Researcher: The target is an isochorismatase-like domain-containing protein from Halomonadaceae.

Target sequence: MSATALLLIDAQNSFTARDYWQAERYQAFVPPLRRLIDAAHAAAMPLVRILHAEPGGGTPFDPALGLVTPLLEFTDRAAVTFTKRVHNAFTDTGLEAWLREHGIRRVVICGIRTEQCCETTARMTPRPGGRDGVTFSARCGSS

Starting nanobody, numbered sequentially: DVQLVESGGGLVQPGGSLRLSCAASESSFSLYLMAWYRQGPGEQRELVAVINSFGGTSYADSVKGRFTISRDNAKNMVYLLMSNLRPEDTAVYYCNRGGRSPWGQGTQVTVSS

Modeller: All structures and substitution effects here are inferred by computation, not measured.

Researcher: Does L33E, written L33→E, plus R100→H weaken the nanobody's binding, as my colleague thinks?

Modeller: Yes, predicted binding is far weaker, with no reliable docking. In the parent, CDR1's L33 rests against target N13, while CDR3's R100 hydrogen-bonds to the target's A17 backbone and forms a salt bridge with D19. Burying a charge or losing that bridge could hurt, but the effects cannot be separated.

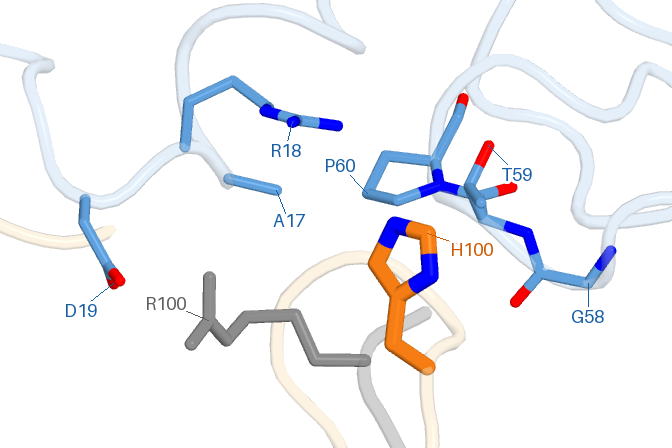
R100→H overlaid on the parent's pose near target A17, D19 and P60, with the old side chain gray, the new orange and target residues blue. In every panel, a dashed line is a polar contact in that particular model; the text follows the consensus of the predictions, so the two can differ.

Researcher: After N52→V + R100→M, how well does the nanobody bind?

Modeller: Probably far less well, and its placement is uncertain. Valine cannot make the hydrogen bond from CDR2's N52 to target E73, and methionine cannot pair with target D19. Either might be responsible.

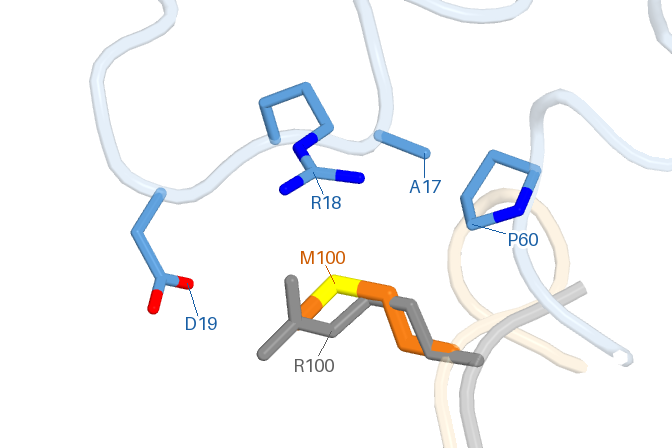
R100→M overlaid on the parent's pose, beside target A17, R18, D19 and P60.

Researcher: How does G56→S + R100→M affect the favourability of binding?

Modeller: It is predicted to rise, so this becomes the parent. In CDR2, G56 only grazed target L72; serine packs against it and hydrogen-bonds to E73. M100 trades arginine's polar bonds for packing against target A17, R18 and P60. In CDR1, Y32 gains contact with target A17 and W21, and L33 a backbone hydrogen bond with T16. Neither substitution earns sole credit, but methionine's acceptance casts suspicion on the earlier N52→V.

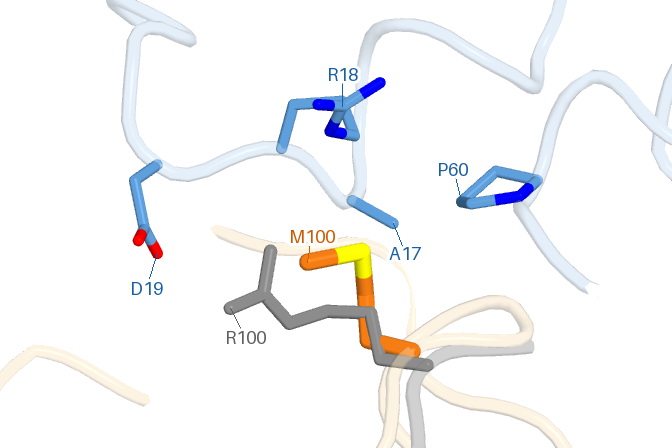
R100→M beside target A17, R18, D19 and P60.

Researcher: My colleague expects Y32→H + T57→L to bind more poorly than this parent. Is that so?

Modeller: No, predicted binding is comparable, and the parent stays. The smaller histidine only brushes the target's T16 to D19 stretch, giving up tyrosine's packing on A17 and W21. CDR2 position 57 skims target L72 either way. Tyrosine's packing may be dispensable.

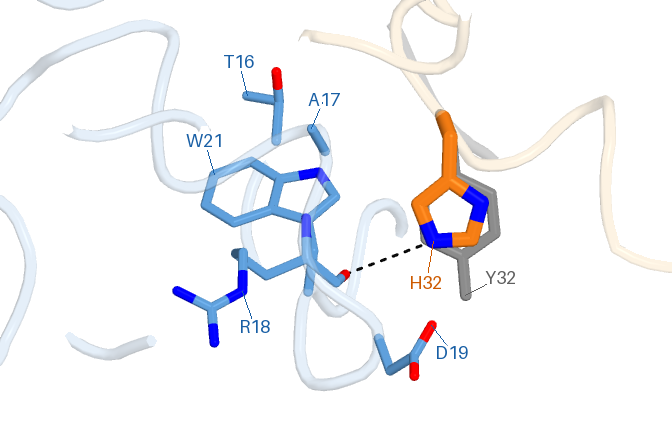
Y32→H near target T16, A17, D19 and W21.

Researcher: How well does the G99→L + M100→S mutant bind?

Modeller: Probably much less well. In CDR3, leucine reaches target P60, L65 and L67, which glycine hardly touched. Serine hydrogen-bonds to the target's A17 backbone but gives up packing on R18 and P60. The Y32 packing and L33 backbone bond also disappear, so the new contacts may come at the expense of CDR1's fit.

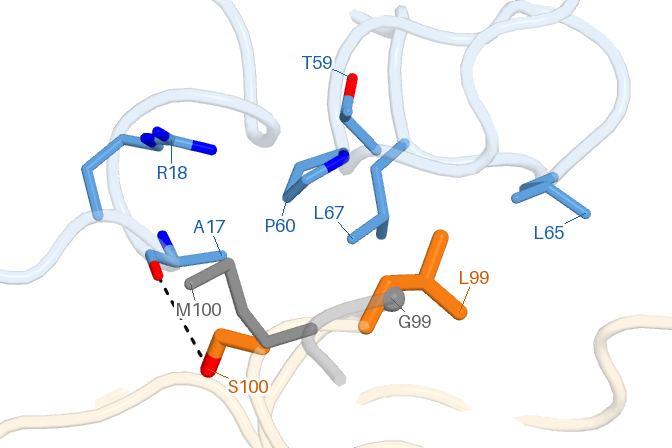
G99→L + M100→S near target A17, P60, L65 and L67.

Researcher: What does F54→Y do to the favourability of binding?

Modeller: It drops sharply in the prediction, leaving no dependable pose. CDR2's F54 lies against the target's helical Y26, Q27 and V30, plus E73. Tyrosine adds only a hydroxyl, which suggests little tolerance for extra length or polarity there.

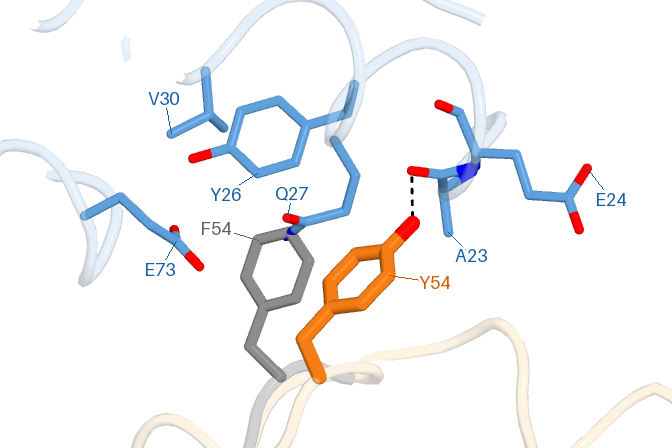
F54→Y near target Y26, Q27, V30 and E73.

Researcher: Is my colleague right that G98→I weakens binding?

Modeller: Yes, greatly, according to the prediction, which finds no convincing complex. CDR3's G98 makes glancing contact with target A17, P60 and L67. A branched side chain may not fit, or the loop may need glycine's backbone freedom.

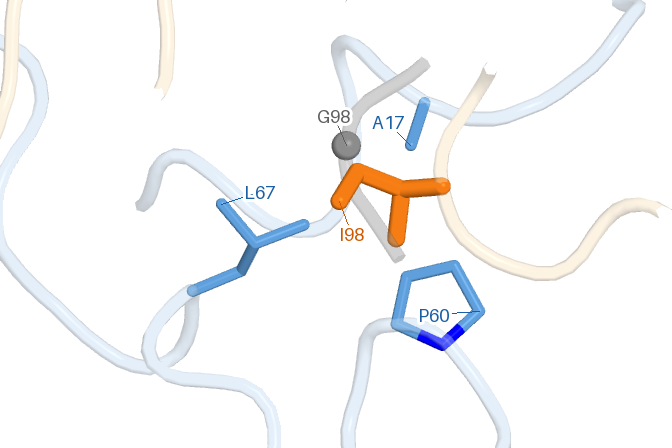
G98→I among target A17, P60 and L67.

Researcher: And how is binding after R97→I?

Modeller: Probably far weaker. CDR3's R97 packs against target A17, hydrogen-bonds to its backbone and forms a salt bridge with D19. Isoleucine only grazes A17 and P60, while binder Y32 and M100 also lose their packing on A17. Arginine's reach and charge seem to anchor this target loop.

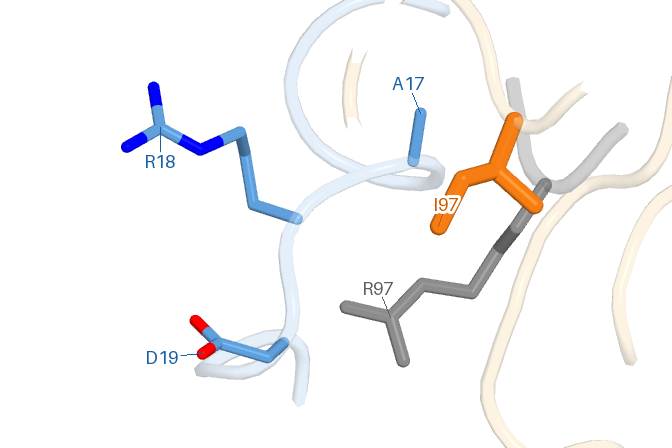
R97→I beside target A17, R18 and D19.

Researcher: How does F54→R change the energetics of binding?

Modeller: They are predicted to become far less favourable, with no trustworthy arrangement. Although target E73 offers an opposite charge, a long, charged residue seems a poor replacement for phenylalanine's nonpolar surface against Y26 and V30.

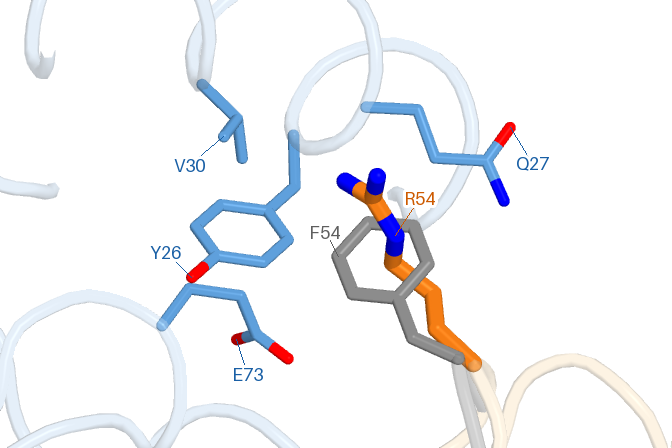
F54→R overlaid on the parent's pose near target Y26, Q27, V30 and E73.

Researcher: My colleague thinks F54→L binds more poorly than the parent. Does it?

Modeller: No, it is predicted to bind more strongly and becomes the parent. Leucine keeps the packing against target Y26, Q27 and E73, though not V30. Given tyrosine and arginine, I infer that a compact, nonpolar side chain sits more comfortably here.

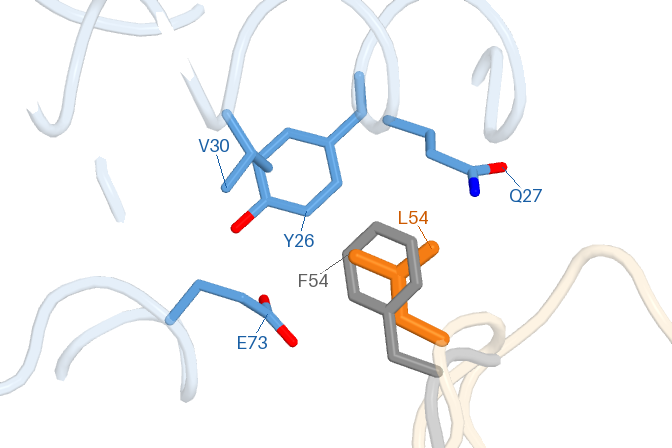
F54→L near target Y26, Q27, V30 and E73.

Researcher: After V50→F, how well does it bind?

Modeller: Probably about as well, so valine stays. This CDR2 position goes from skimming target L67 and L72 to packing against both, plus N13. However, binder N52 loses its packing on L72, which may offset the gain.

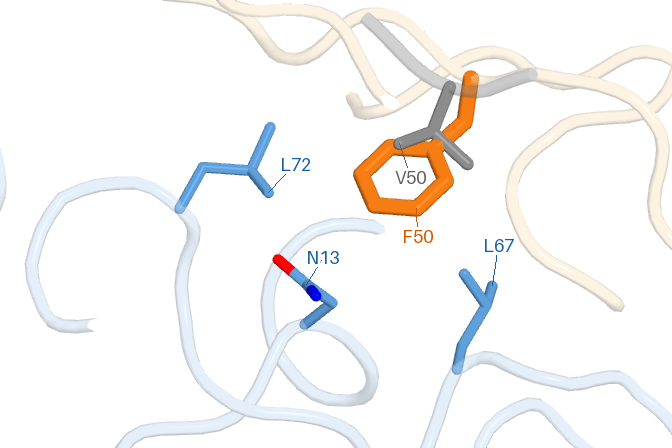
V50→F among target N13, L67 and L72.

Researcher: How is favourability affected by L31→K + S58→K?

Modeller: It goes up in the prediction, and both lysines carry forward. CDR1 position 31 still only brushes target T16, W21 and A23, and CDR2 position 58 still packs against L72. Binder L33 loses its packing on target L67. These contacts don't explain the gain. Added positive charge might suit nearby acidic target residues, but no new salt bridge appears.

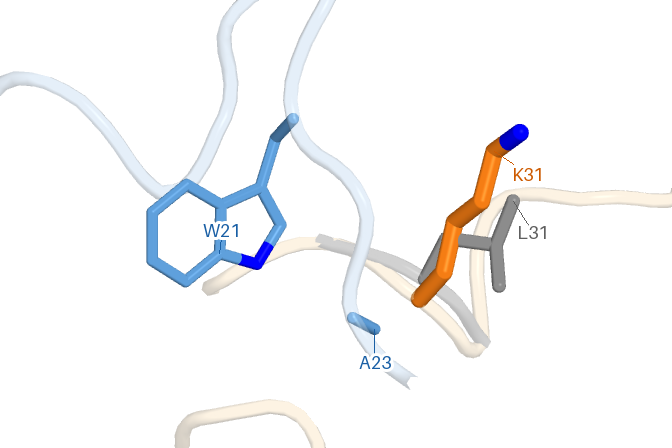
L31→K near target W21 and A23.

Researcher: Does Y32→W + N52→Y weaken binding, as my colleague suspects?

Modeller: Yes, predicted binding is much weaker, and no pose is credible. Tryptophan needs more room than Y32 takes against target A17 and W21. Tyrosine replaces the small N52, which packs against target L72 and hydrogen-bonds to E73. Both mutants lacking N52 fare badly, though neither isolates it.

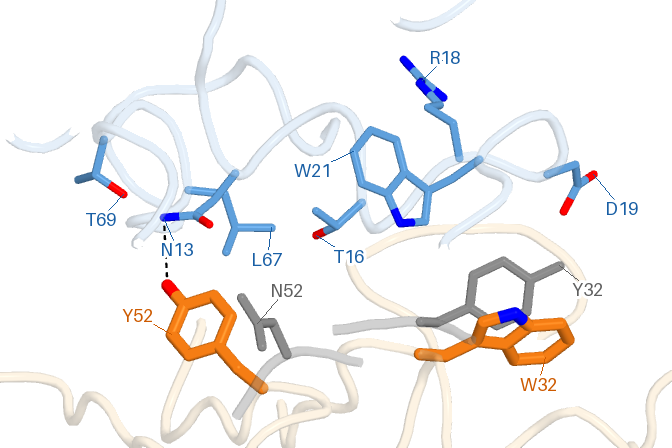
Y32→W + N52→Y near target N13, T16, W21, L67 and T69.

Researcher: How well does L54→A + G98→F bind?

Modeller: Probably far less well, with no reliable placement. Alanine removes most of the side chain lying against target Y26, Q27 and E73, while phenylalanine brings a ring where glycine sat near A17, P60 and L67. The earlier G98→I result makes the ring my suspect.

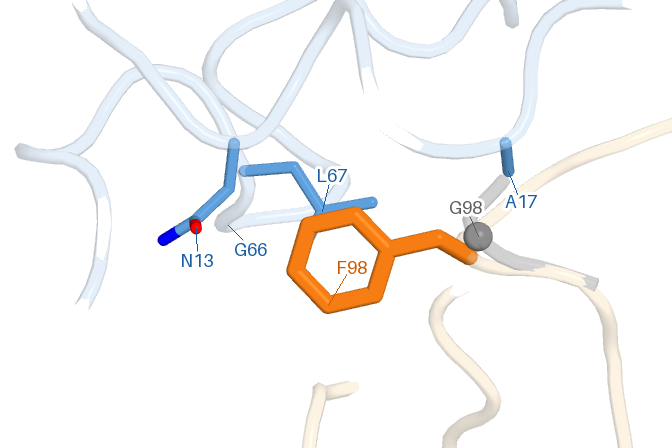
G98→F overlaid on the parent's pose near target N13, A17, G66 and L67.

Researcher: What does S56→T do to favourability?

Modeller: It is predicted to be essentially unchanged, so serine stays. Threonine retains the packing against target L72 and the hydrogen bond to E73, as suits another small hydroxyl residue. Binder Y32 loses its packing on target W21 at no evident cost.

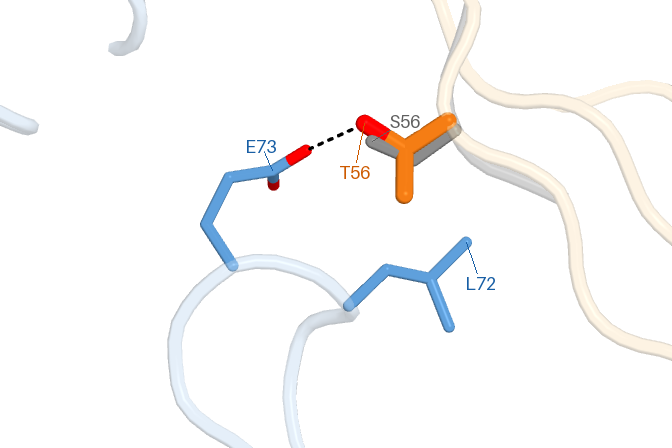
S56→T beside target L72 and E73.

Researcher: My colleague expects weaker binding from G98→Q. Do you agree?

Modeller: Yes, it is predicted to be far weaker. Unlike glycine, glutamine packs against target A17 and hydrogen-bonds to its backbone. Yet binder Y32 loses its packing on A17 and W21, and L33 its backbone bond to T16. Together with isoleucine and phenylalanine, this suggests that bulk here, polar or not, disturbs the surrounding fit.

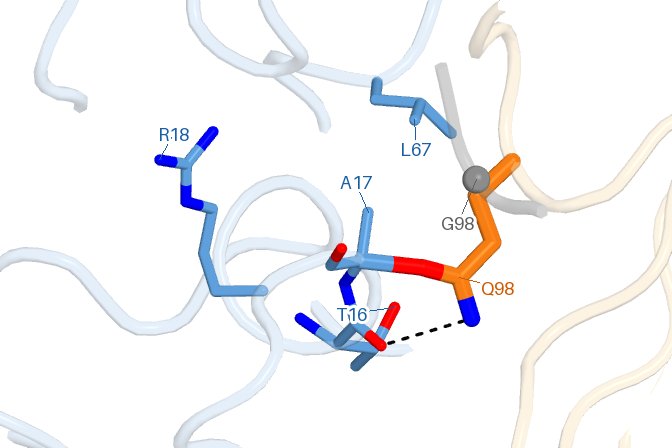
G98→Q near target T16, A17, R18 and L67.

Researcher: After L54→A + S56→L, how well does it bind?

Modeller: Probably about as well, and the parent stays. Alanine only grazes target Q27 and E73, while L56 packs against L72 and E73 without serine's hydrogen bond. Binder Y32 again loses its packing on W21. Leucine may compensate for alanine, or neither lost interaction is essential. This further implicates G98→F in the earlier pairing.

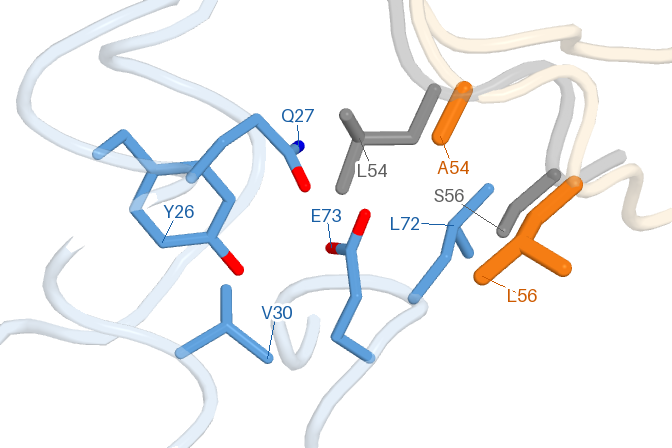
L54→A + S56→L near target Y26, Q27, L72 and E73.

Researcher: Which design is best overall?

Modeller: The current parent, carrying L31→K + F54→L + G56→S + S58→K + R100→M. It is predicted to bind far better than the start, with a confidently modelled interface.

Final sequence: DVQLVESGGGLVQPGGSLRLSCAASESSFSKYLMAWYRQGPGEQRELVAVINSLGSTKYADSVKGRFTISRDNAKNMVYLLMSNLRPEDTAVYYCNRGGMSPWGQGTQVTVSS

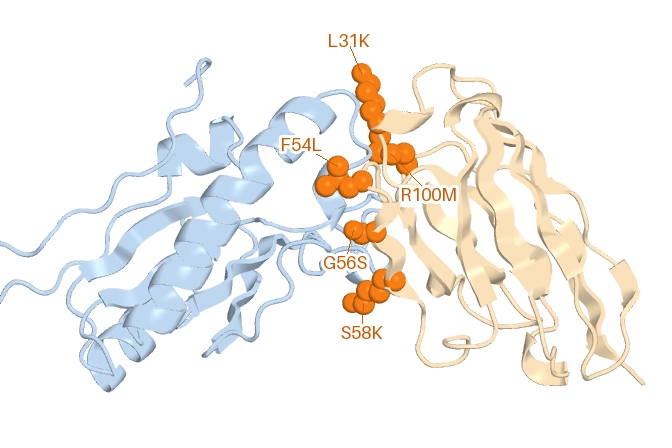
The final complex, with the target pale blue, the binder pale orange and side chains that differ from the start as orange spheres.

Researcher: What does this target want from a binder?

Modeller: At the target's A17 to D19 loop, the predictions favor R97 for its salt bridge and backbone hydrogen bond, with glycine at 98. They also support keeping G99 and M100, although these were only varied in pairs. Nearby, binder L33 packs against target N13 and T16 and bonds to the T16 backbone, while position 32 accepts tyrosine or, in one pairing, histidine.

Against target Y26 and Q27, they favor a compact, nonpolar residue at 54, with leucine best. At target L72 and E73, they favor keeping N52, with serine or threonine at 56, where leucine also passes alongside A54. Lysines at 31 and 58 help as a pair, for unclear reasons. Framework Y37 and L47 contact target L65 and G66 respectively, but remain untested.

The predictions argue against bulk at 98, removing R97's charged side chain, and tyrosine or arginine at 54. They also caution against chasing new contacts that cost the binder its existing fit.